# Substitutions in a nanobody against a bacterial aldehyde-activating protein

Target, a bacterial aldehyde-activating protein: MKGSCACGNIQYELKDKFLIANYCHCSTCRKVHGAAFGTFGHAKAEAFQWIQGEESLIGYRSSEGNVRNFCQICGSNMPSVFAEINYVRIPLATLDDDPETKPVVHLYVKSKVPWFEIADTLPQYPEVVDLREWV

Starting nanobody, numbered sequentially along the chain: EVQLVESGGRLVRTGGSLRLSCAASGLTPGGPLASWFRQAPGKEREVVADIVLLTGKTWHADFVKGRFTISRDNAKNTVYLQMNSLKPEDTAVYYCARISFFGDRNPIHWGQGTQVTVSS

The predicted pose of the binder on its target:
Amino acid sequence: MKGSCACGNIQYELKDKFLIANYCHCSTCRKVHGAAFGTFGHAKAEAFQWIQGEESLIGYRSSEGNVRNFCQICGSNMPSVFAEINYVRIPLATLDDDPETKPVVHLYVKSKVPWFEIADTLPQYPEVVDLREWV
Amino acid sequence: EVQLVESGGRLVRTGGSLRLSCAASGLTPGGPLASWFRQAPGKEREVVADIVLLTGKTWHADFVKGRFTISRDNAKNTVYLQMNSLKPEDTAVYYCARISFFGDRNPIHWGQGTQVTVSS
Repeated sequence: MKGSCACGNIQYELKDKFLIANYCHCSTCRKVHGAAFGTFGHAKAEAFQWIQGEESLIGYRSSEGNVRNFCQICGSNMPSVFAEINYVRIPLATLDDDPETKPVVHLYVKSKVPWFEIADTLPQYPEVVDLREWV
Repeated sequence: EVQLVESGGRLVRTGGSLRLSCAASGLTPGGPLASWFRQAPGKEREVVADIVLLTGKTWHADFVKGRFTISRDNAKNTVYLQMNSLKPEDTAVYYCARISFFGDRNPIHWGQGTQVTVSS
């Protein structure tokens, strides 16, 4: 499956399906995306490649070990690659193909904007998943 | 804050078996992945196996395929590595790791490691 920035200069490909996907309502995700929430897919970096425009990426370190990439031309949020641990995190909204994998959980709901209503029945967590509650 | 504690590392003979455990305490981030890594002296840390904590889907490195099996018990907040047919080349410190979902301040949490030694 392929994805791109809004101007089309950066293009990427994921040659496998996502392991899992989620919604994130944290304030950093909202501000970085300029949206009510972020939507992310999680995959193995070995299945990921930049097709073109990698030189147009600009990074923002939002926390220790957490660099968020953007297209320096159009500002689109782009994938974050953690090659050392064979991991990539992809903003689902930047995909040009249907990923098949859908978000299964809402995280950081305590930081959800008051003007947006979650209408699905997915599990919601104030911050992160408590595995002992996940069945 | 999450703490990861590995256990089960010891000295075993070639062809032997071990089971490693990684118990998490505190509010453990339910991330996409829990992993086992290993590091032999003078070598870089390498991934051994992964599991998606929420679905149970697994991945194993080719050099351990058919010999090692990652598994989980979410009720106990514990991840396991069953190691069979051990070889001297498997001698290393074994680390567990958890990868947080997006929005965590520190996306990667490491345990302190457990030593596995395989004698010839």

Every structure and binding effect described here is predicted by computation, and none has been measured.

## G30S+L33Y+F102R

How does G30S+L33Y+F102R compare with the starting nanobody?

It is predicted to be strongly deleterious. Originally, binder L33 rests against target L19, while binder G30 and F102 only graze the surface. The variant cannot be placed reliably on the target, so its contacts cannot show which substitution is responsible. The starting design remains the incumbent, the best so far.

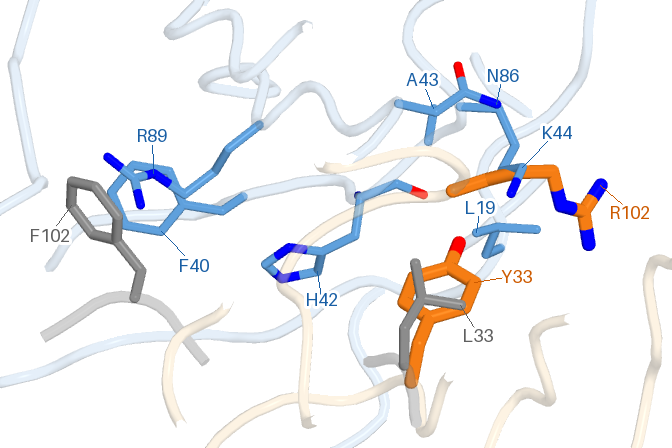
F102R and L33Y, laid onto the earlier pose near target L19, H42 and K44, with old side chains gray, new ones orange and target residues blue. Here and below, any dashes link polar atoms that lie close in one sampled model; the text goes by what most predictions agree on, which may be fewer bonds.

## P107T

What happens when P107T replaces a proline in CDR3?

The substitution is predicted to be neutral and is not kept. The proline lies against target G65 and N66, whereas threonine finds no steady partner. Gains elsewhere, including a hydrogen bond from binder D50 to target Y87, may offset the loss.

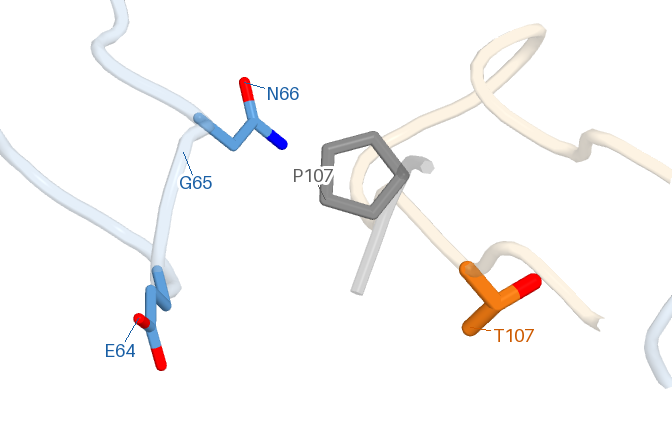
P107T beside target E64, G65 and N66.

## F101L+F102G

What is the effect of removing two CDR3 rings with F101L+F102G?

The pair is predicted to be beneficial, and this variant becomes the incumbent. Both phenylalanines only brush the target. The new leucine settles against target H42 and L107, while the glycine makes little contact. Smaller residues may let the loop sit better, though neither substitution can be credited alone.

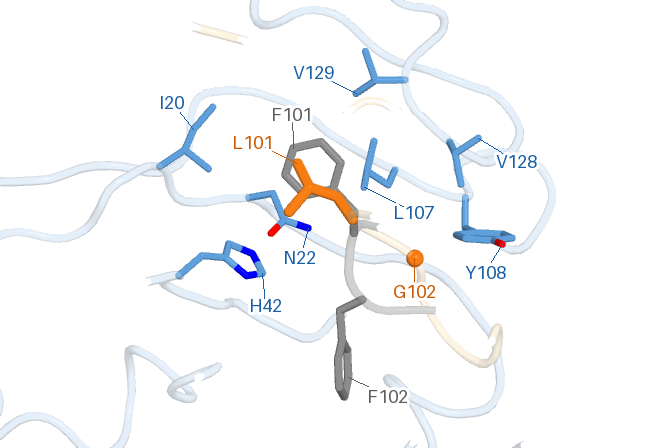
F101L+F102G near target H42, L107 and Y108.

## L33I

How does L33I, which moves a side-chain branch in CDR1, fare?

It is predicted to be deleterious, so the incumbent stands. Binder residue 33 trades target L19 for Y87, and its neighbour P32 loses contact with target H42 and Y87. The new packing may not repay this disturbance to the loop.

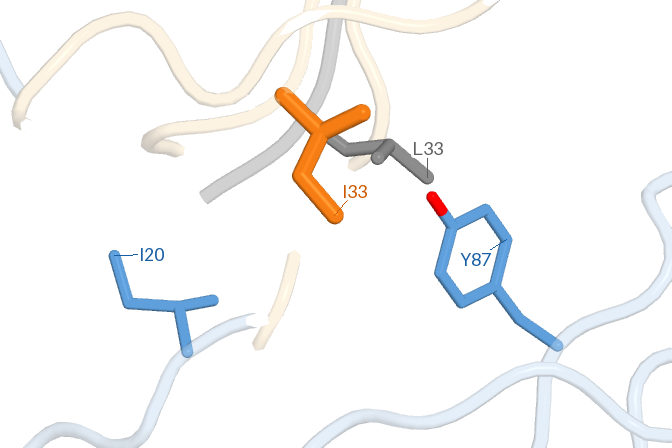
L33I near target I20 and Y87, with the old binder laid onto the new pose.

## L33I+R105P+P107T

What does the combination L33I+R105P+P107T do?

Together these are predicted to be beneficial, and all three are carried forward. The pose shifts: binder I33 meets target I20 and Y87, binder V47 reaches target N86, and binder D50 hydrogen-bonds to target Y87. Binder P105 gives up arginine's hydrogen bonds and its salt bridge to target E127, and binder T107 has no steady contact.

Since L33I alone is deleterious and P107T is neutral on the starting design, the gain plausibly depends on R105P or on the substitutions acting together.

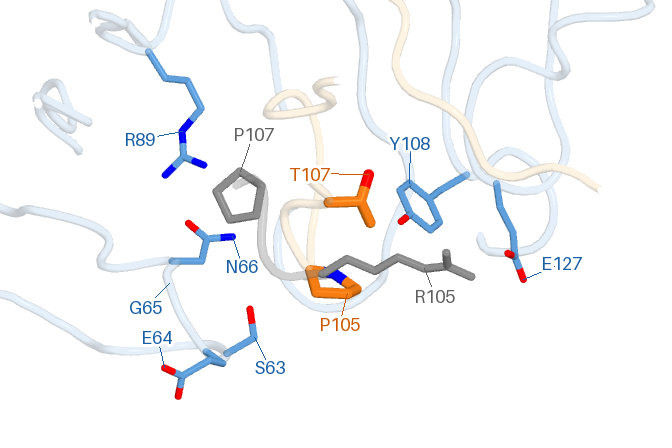
R105P and P107T near target S63, N66, Y108 and E127.

## L101N+G102F

How does L101N+G102F change the prediction?

This variant is predicted to be strongly deleterious and is dropped. In the incumbent's pose, binder L101 nestles among target F82, I85 and Y87, but asparagine turns toward target Y108 and V128. Binder F102 gains target H42 and Y87 while losing glycine's backbone hydrogen bond to target N22. Either the lost leucine packing or the altered backbone could explain the cost.

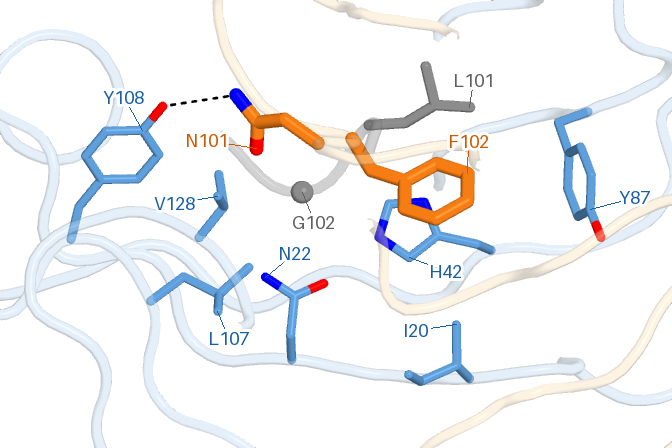
L101N+G102F among target N22, H42, Y87, Y108 and V128.

## G30R

What follows when G30R puts a long, charged side chain in CDR1?

The effect is predicted to be deleterious, and glycine stays. Where glycine skims target V128 and V129, arginine leans on target L131. However, binder I33 loses target I20, and binder L101 loses target F82 and I85, suggesting that the added contact comes at the expense of more useful ones.

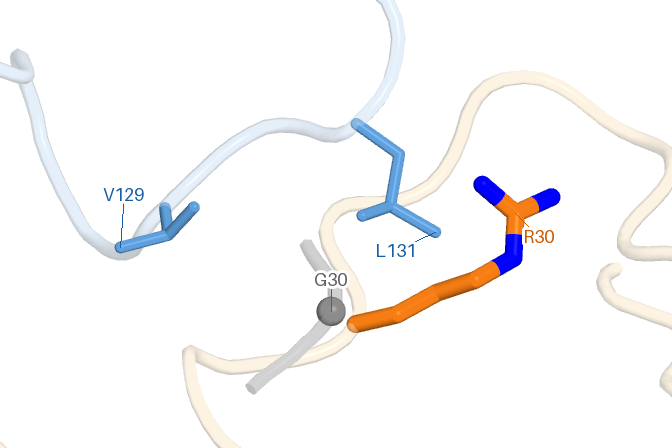
G30R beside target V129 and L131.

## I33L+L101N+P105R

How does I33L+L101N+P105R, which restores two starting residues, compare?

It is predicted to be strongly deleterious and is set aside. The pose shifts, binder L33 returns to target L19, and binder D50 parts from target Y87. Binder N101 touches target L107 in place of the F82, I85 and Y87 patch. The weakened hold around target Y87 is a plausible cause, but no single substitution is isolated.

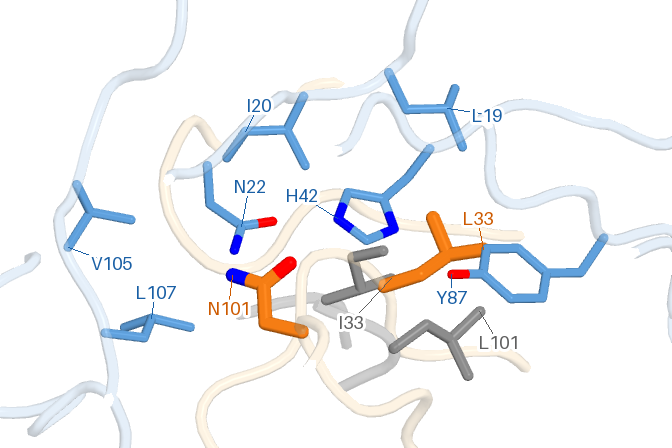
L101N and I33L near target L19, I20, Y87 and L107.

## I33Y

What does an aromatic ring do in I33Y?

Tyrosine is predicted to be strongly deleterious, so isoleucine remains. The ring keeps contact with target Y87 but exchanges target I20 for L19. The pose moves, and binder D50 loses its hydrogen bond to target Y87. Tyrosine may be too bulky for the incumbent's arrangement.

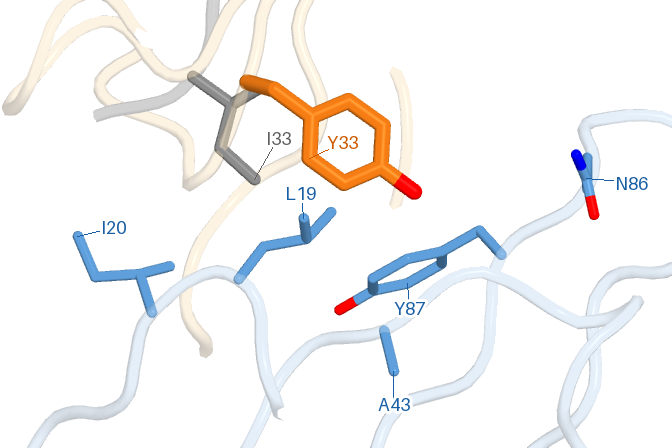
I33Y among target L19, I20 and Y87.

## L27D+D50F+I99F

How does L27D+D50F+I99F, with one substitution in each CDR, perform?

The set is predicted to be strongly deleterious and is discarded. Binder D50 forms a salt bridge with target K44 and a hydrogen bond with target Y87. Phenylalanine can make neither, though it touches target L19, K44 and N86 in a shifted pose. Binder D27 has no steady partner, and binder F99 still meets target I85. The lost polar pairing is a likely but unproven contributor.

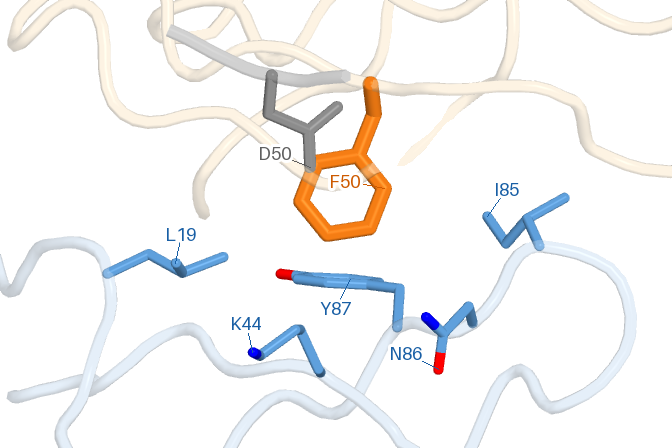
D50F near target L19, K44, N86 and Y87.

## I108L

What comes of exchanging isomers in I108L?

The exchange is predicted to be deleterious and is not adopted. Either side chain contacts target I85. Elsewhere, binder V47 loses target N86 and binder N74 gains target L131. These small differences do not clearly explain the result.

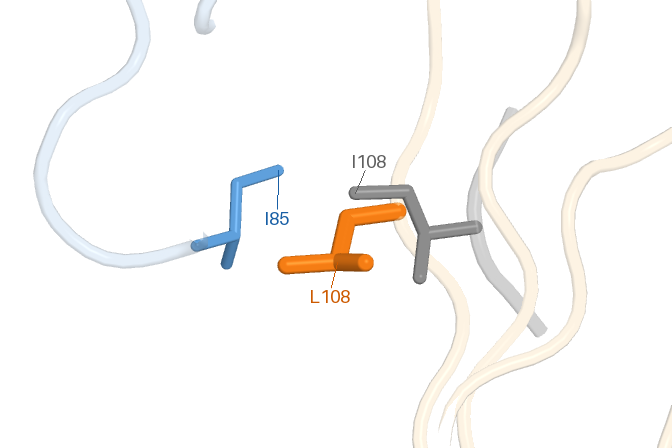
I108L beside target I85.

## P29G+L101N+G102F

Where does P29G+L101N+G102F stand against the incumbent?

It is predicted to be strongly deleterious, leaving the incumbent in place. Binder residue 29 makes only glancing contact before and after, while N101 has no steady partner. Binder F102 spreads over target I20, N22, H42 and L107, but binder D104 loses target S62 and S63. The ring's contacts apparently cannot make up for losses along CDR3.

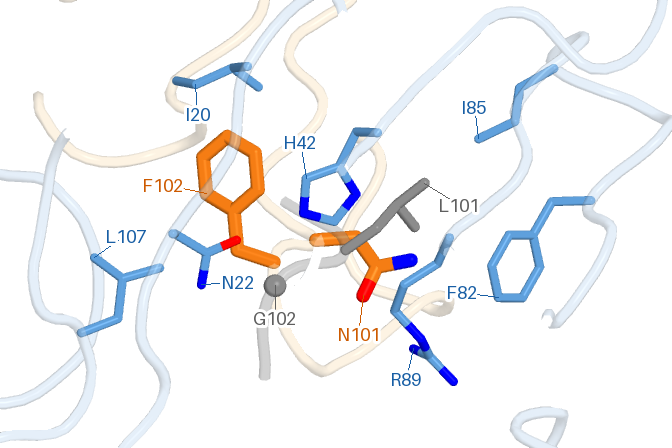
G102F and L101N near target N22, H42, F82 and I85.

## S100T

What does the extra methyl group of S100T do?

It is predicted to be neutral, and serine is retained. Serine lightly touches target L107 and V128, while threonine sits more firmly against V128. That closer contact brings no evident advantage.

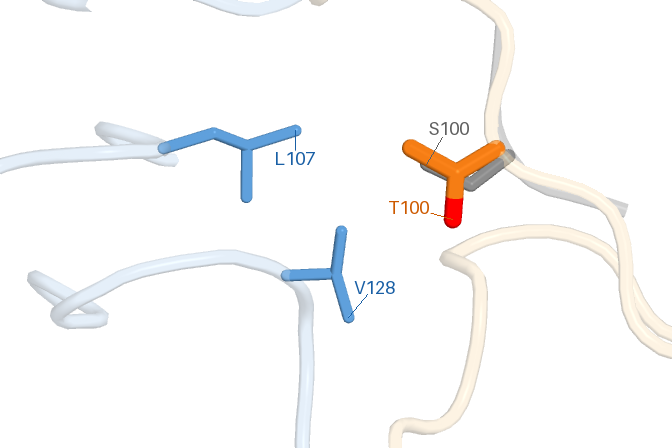
S100T beside target L107 and V128.

## P105R+N106V

How do the adjacent substitutions P105R+N106V fare?

Their joint effect is predicted to be neutral, so the incumbent is unchanged. Binder V106 replaces asparagine's hydrogen bonds to target G65 and N66 with packing against both and against target F82. Binder R105, like proline, stays at the fringe. Binder D104 gains backbone hydrogen bonds while binder L101 loses its own to target R89, so the changes may cancel.

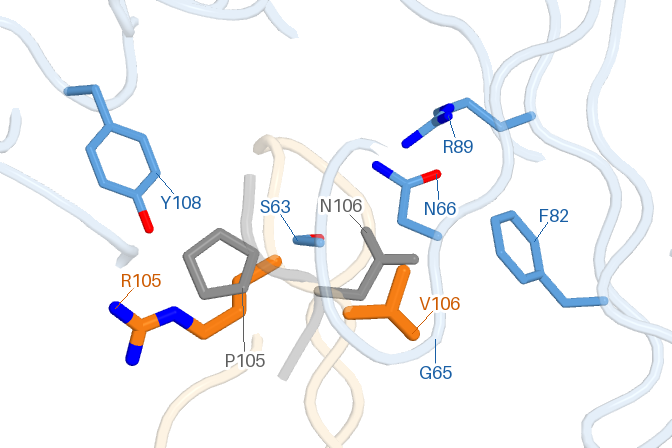
N106V and P105R near target S63, G65, N66 and F82.

## T28L+L54F

What results from the larger hydrophobic side chains of T28L+L54F?

The pair is predicted to be deleterious and is not kept. Binder F54 retains target V105, V129 and W134 and adds I20 and Y125, while binder L28 loosens threonine's contact with target D130. That loosening or crowding by the ring could be responsible.

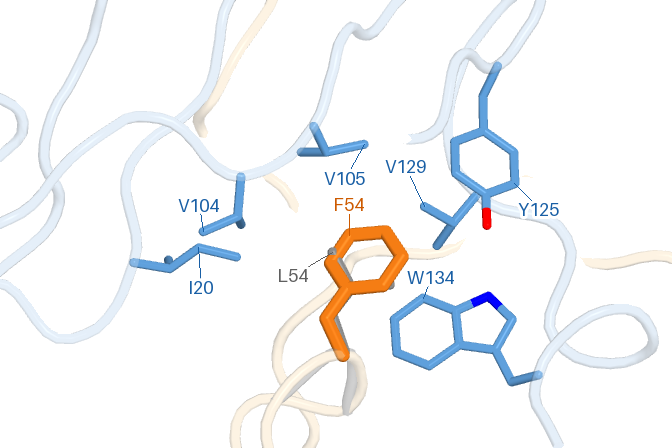
L54F among target I20, V105, Y125, V129 and W134.

## W59Q

What happens when W59Q swaps a CDR2 ring for an amide?

The swap is predicted to be strongly deleterious, so tryptophan stays. Glutamine still touches target K44 and also reaches L19, so the contacts alone do not explain the drop. Perhaps tryptophan's broad face covers the lysine's hydrocarbon stem in a way glutamine cannot.

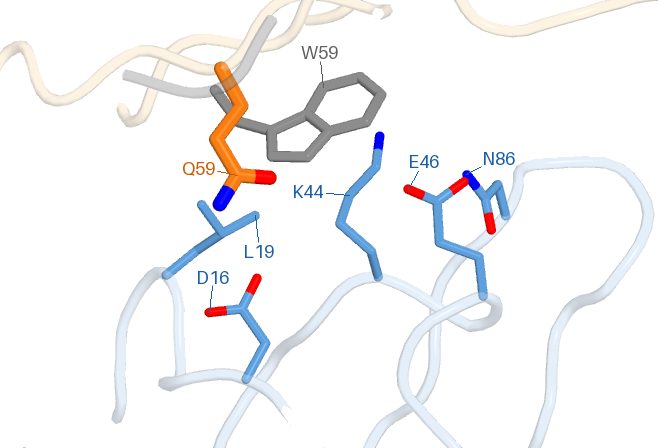
W59Q near target L19 and K44.

## N106V

What does N106V do by itself?

It is predicted to be beneficial and joins the incumbent. Valine gives up the hydrogen bonds to target G65 and N66, stays against N66 and gains target F82, whose ring plausibly suits a nonpolar neighbour. The neutral result for P105R+N106V therefore suggests that arginine at binder position 105 offsets this gain.

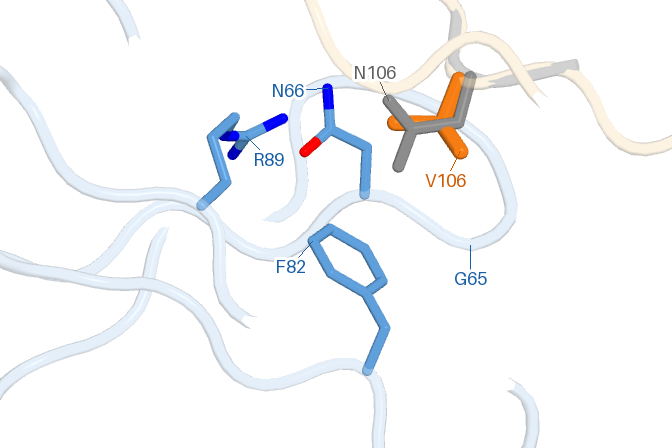
N106V beside target G65, N66 and F82.

## G26W+L53I+L54M

How does G26W+L53I+L54M compare with the incumbent?

The variant is predicted to be deleterious and is dropped. Binder W26 loses glycine's backbone hydrogen bond to target R132, and binder I53 loses leucine's contact with target L131. Binder M54 keeps target V105 but exchanges V129 and W134 for P123. Any of these losses near the target's C-terminus could contribute.

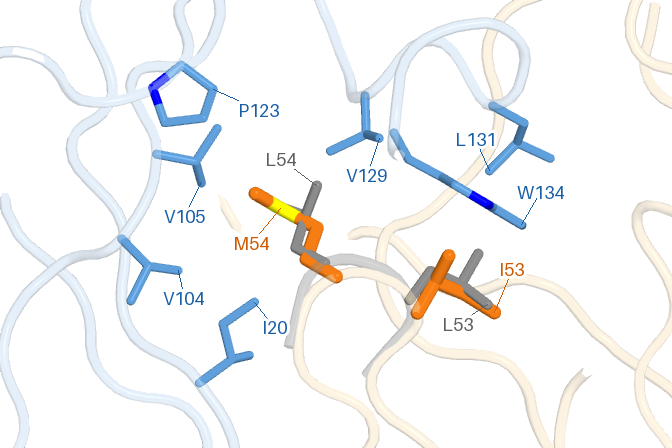
L54M and L53I near target V105, P123, L131 and W134.

## L33I+F101L+F102G+R105P+N106V+P107T

The best design overall carries these six substitutions, which together are predicted to be strongly beneficial relative to the start. Its interface is modelled with confidence.

Final sequence: EVQLVESGGRLVRTGGSLRLSCAASGLTPGGPIASWFRQAPGKEREVVADIVLLTGKTWHADFVKGRFTISRDNAKNTVYLQMNSLKPEDTAVYYCARISLGGDPVTIHWGQGTQVTVSS

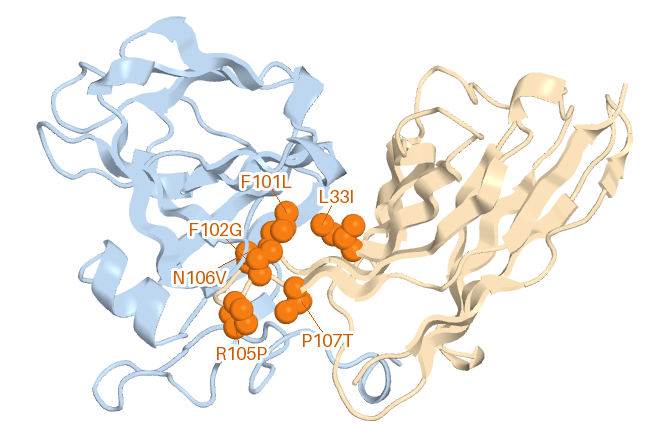
The final complex, with the target pale blue, the binder pale orange and side chains that differ from the start as orange spheres.

## What the target wants from a binder

The predictions favor aliphatic side chains against target F82, I85 and Y87. Binder L101 spans this patch, supported by I99, V106 and I108, while binder I33 links target Y87 to I20. Binder L53 and L54 cover another hydrophobic area, formed by target V105, V129, L131 and W134.

The favored polar contacts are an acid at binder position 50 facing target K44 and Y87, with binder W59 against the same lysine, and binder D104 pairing with target R68, S62, S63 and N66. Glycine at binder position 102 and proline at 105 are also favored, possibly for the loop shape they allow.

The predictions argue against I33Y, G30R, W59Q and I108L individually, and against the tested combinations containing L101N, G102F, D50F or a replacement for binder L54. They do not reliably reward added contact, and they depend on context: L33I is unfavorable alone, yet belongs to the best design alongside changes in CDR3.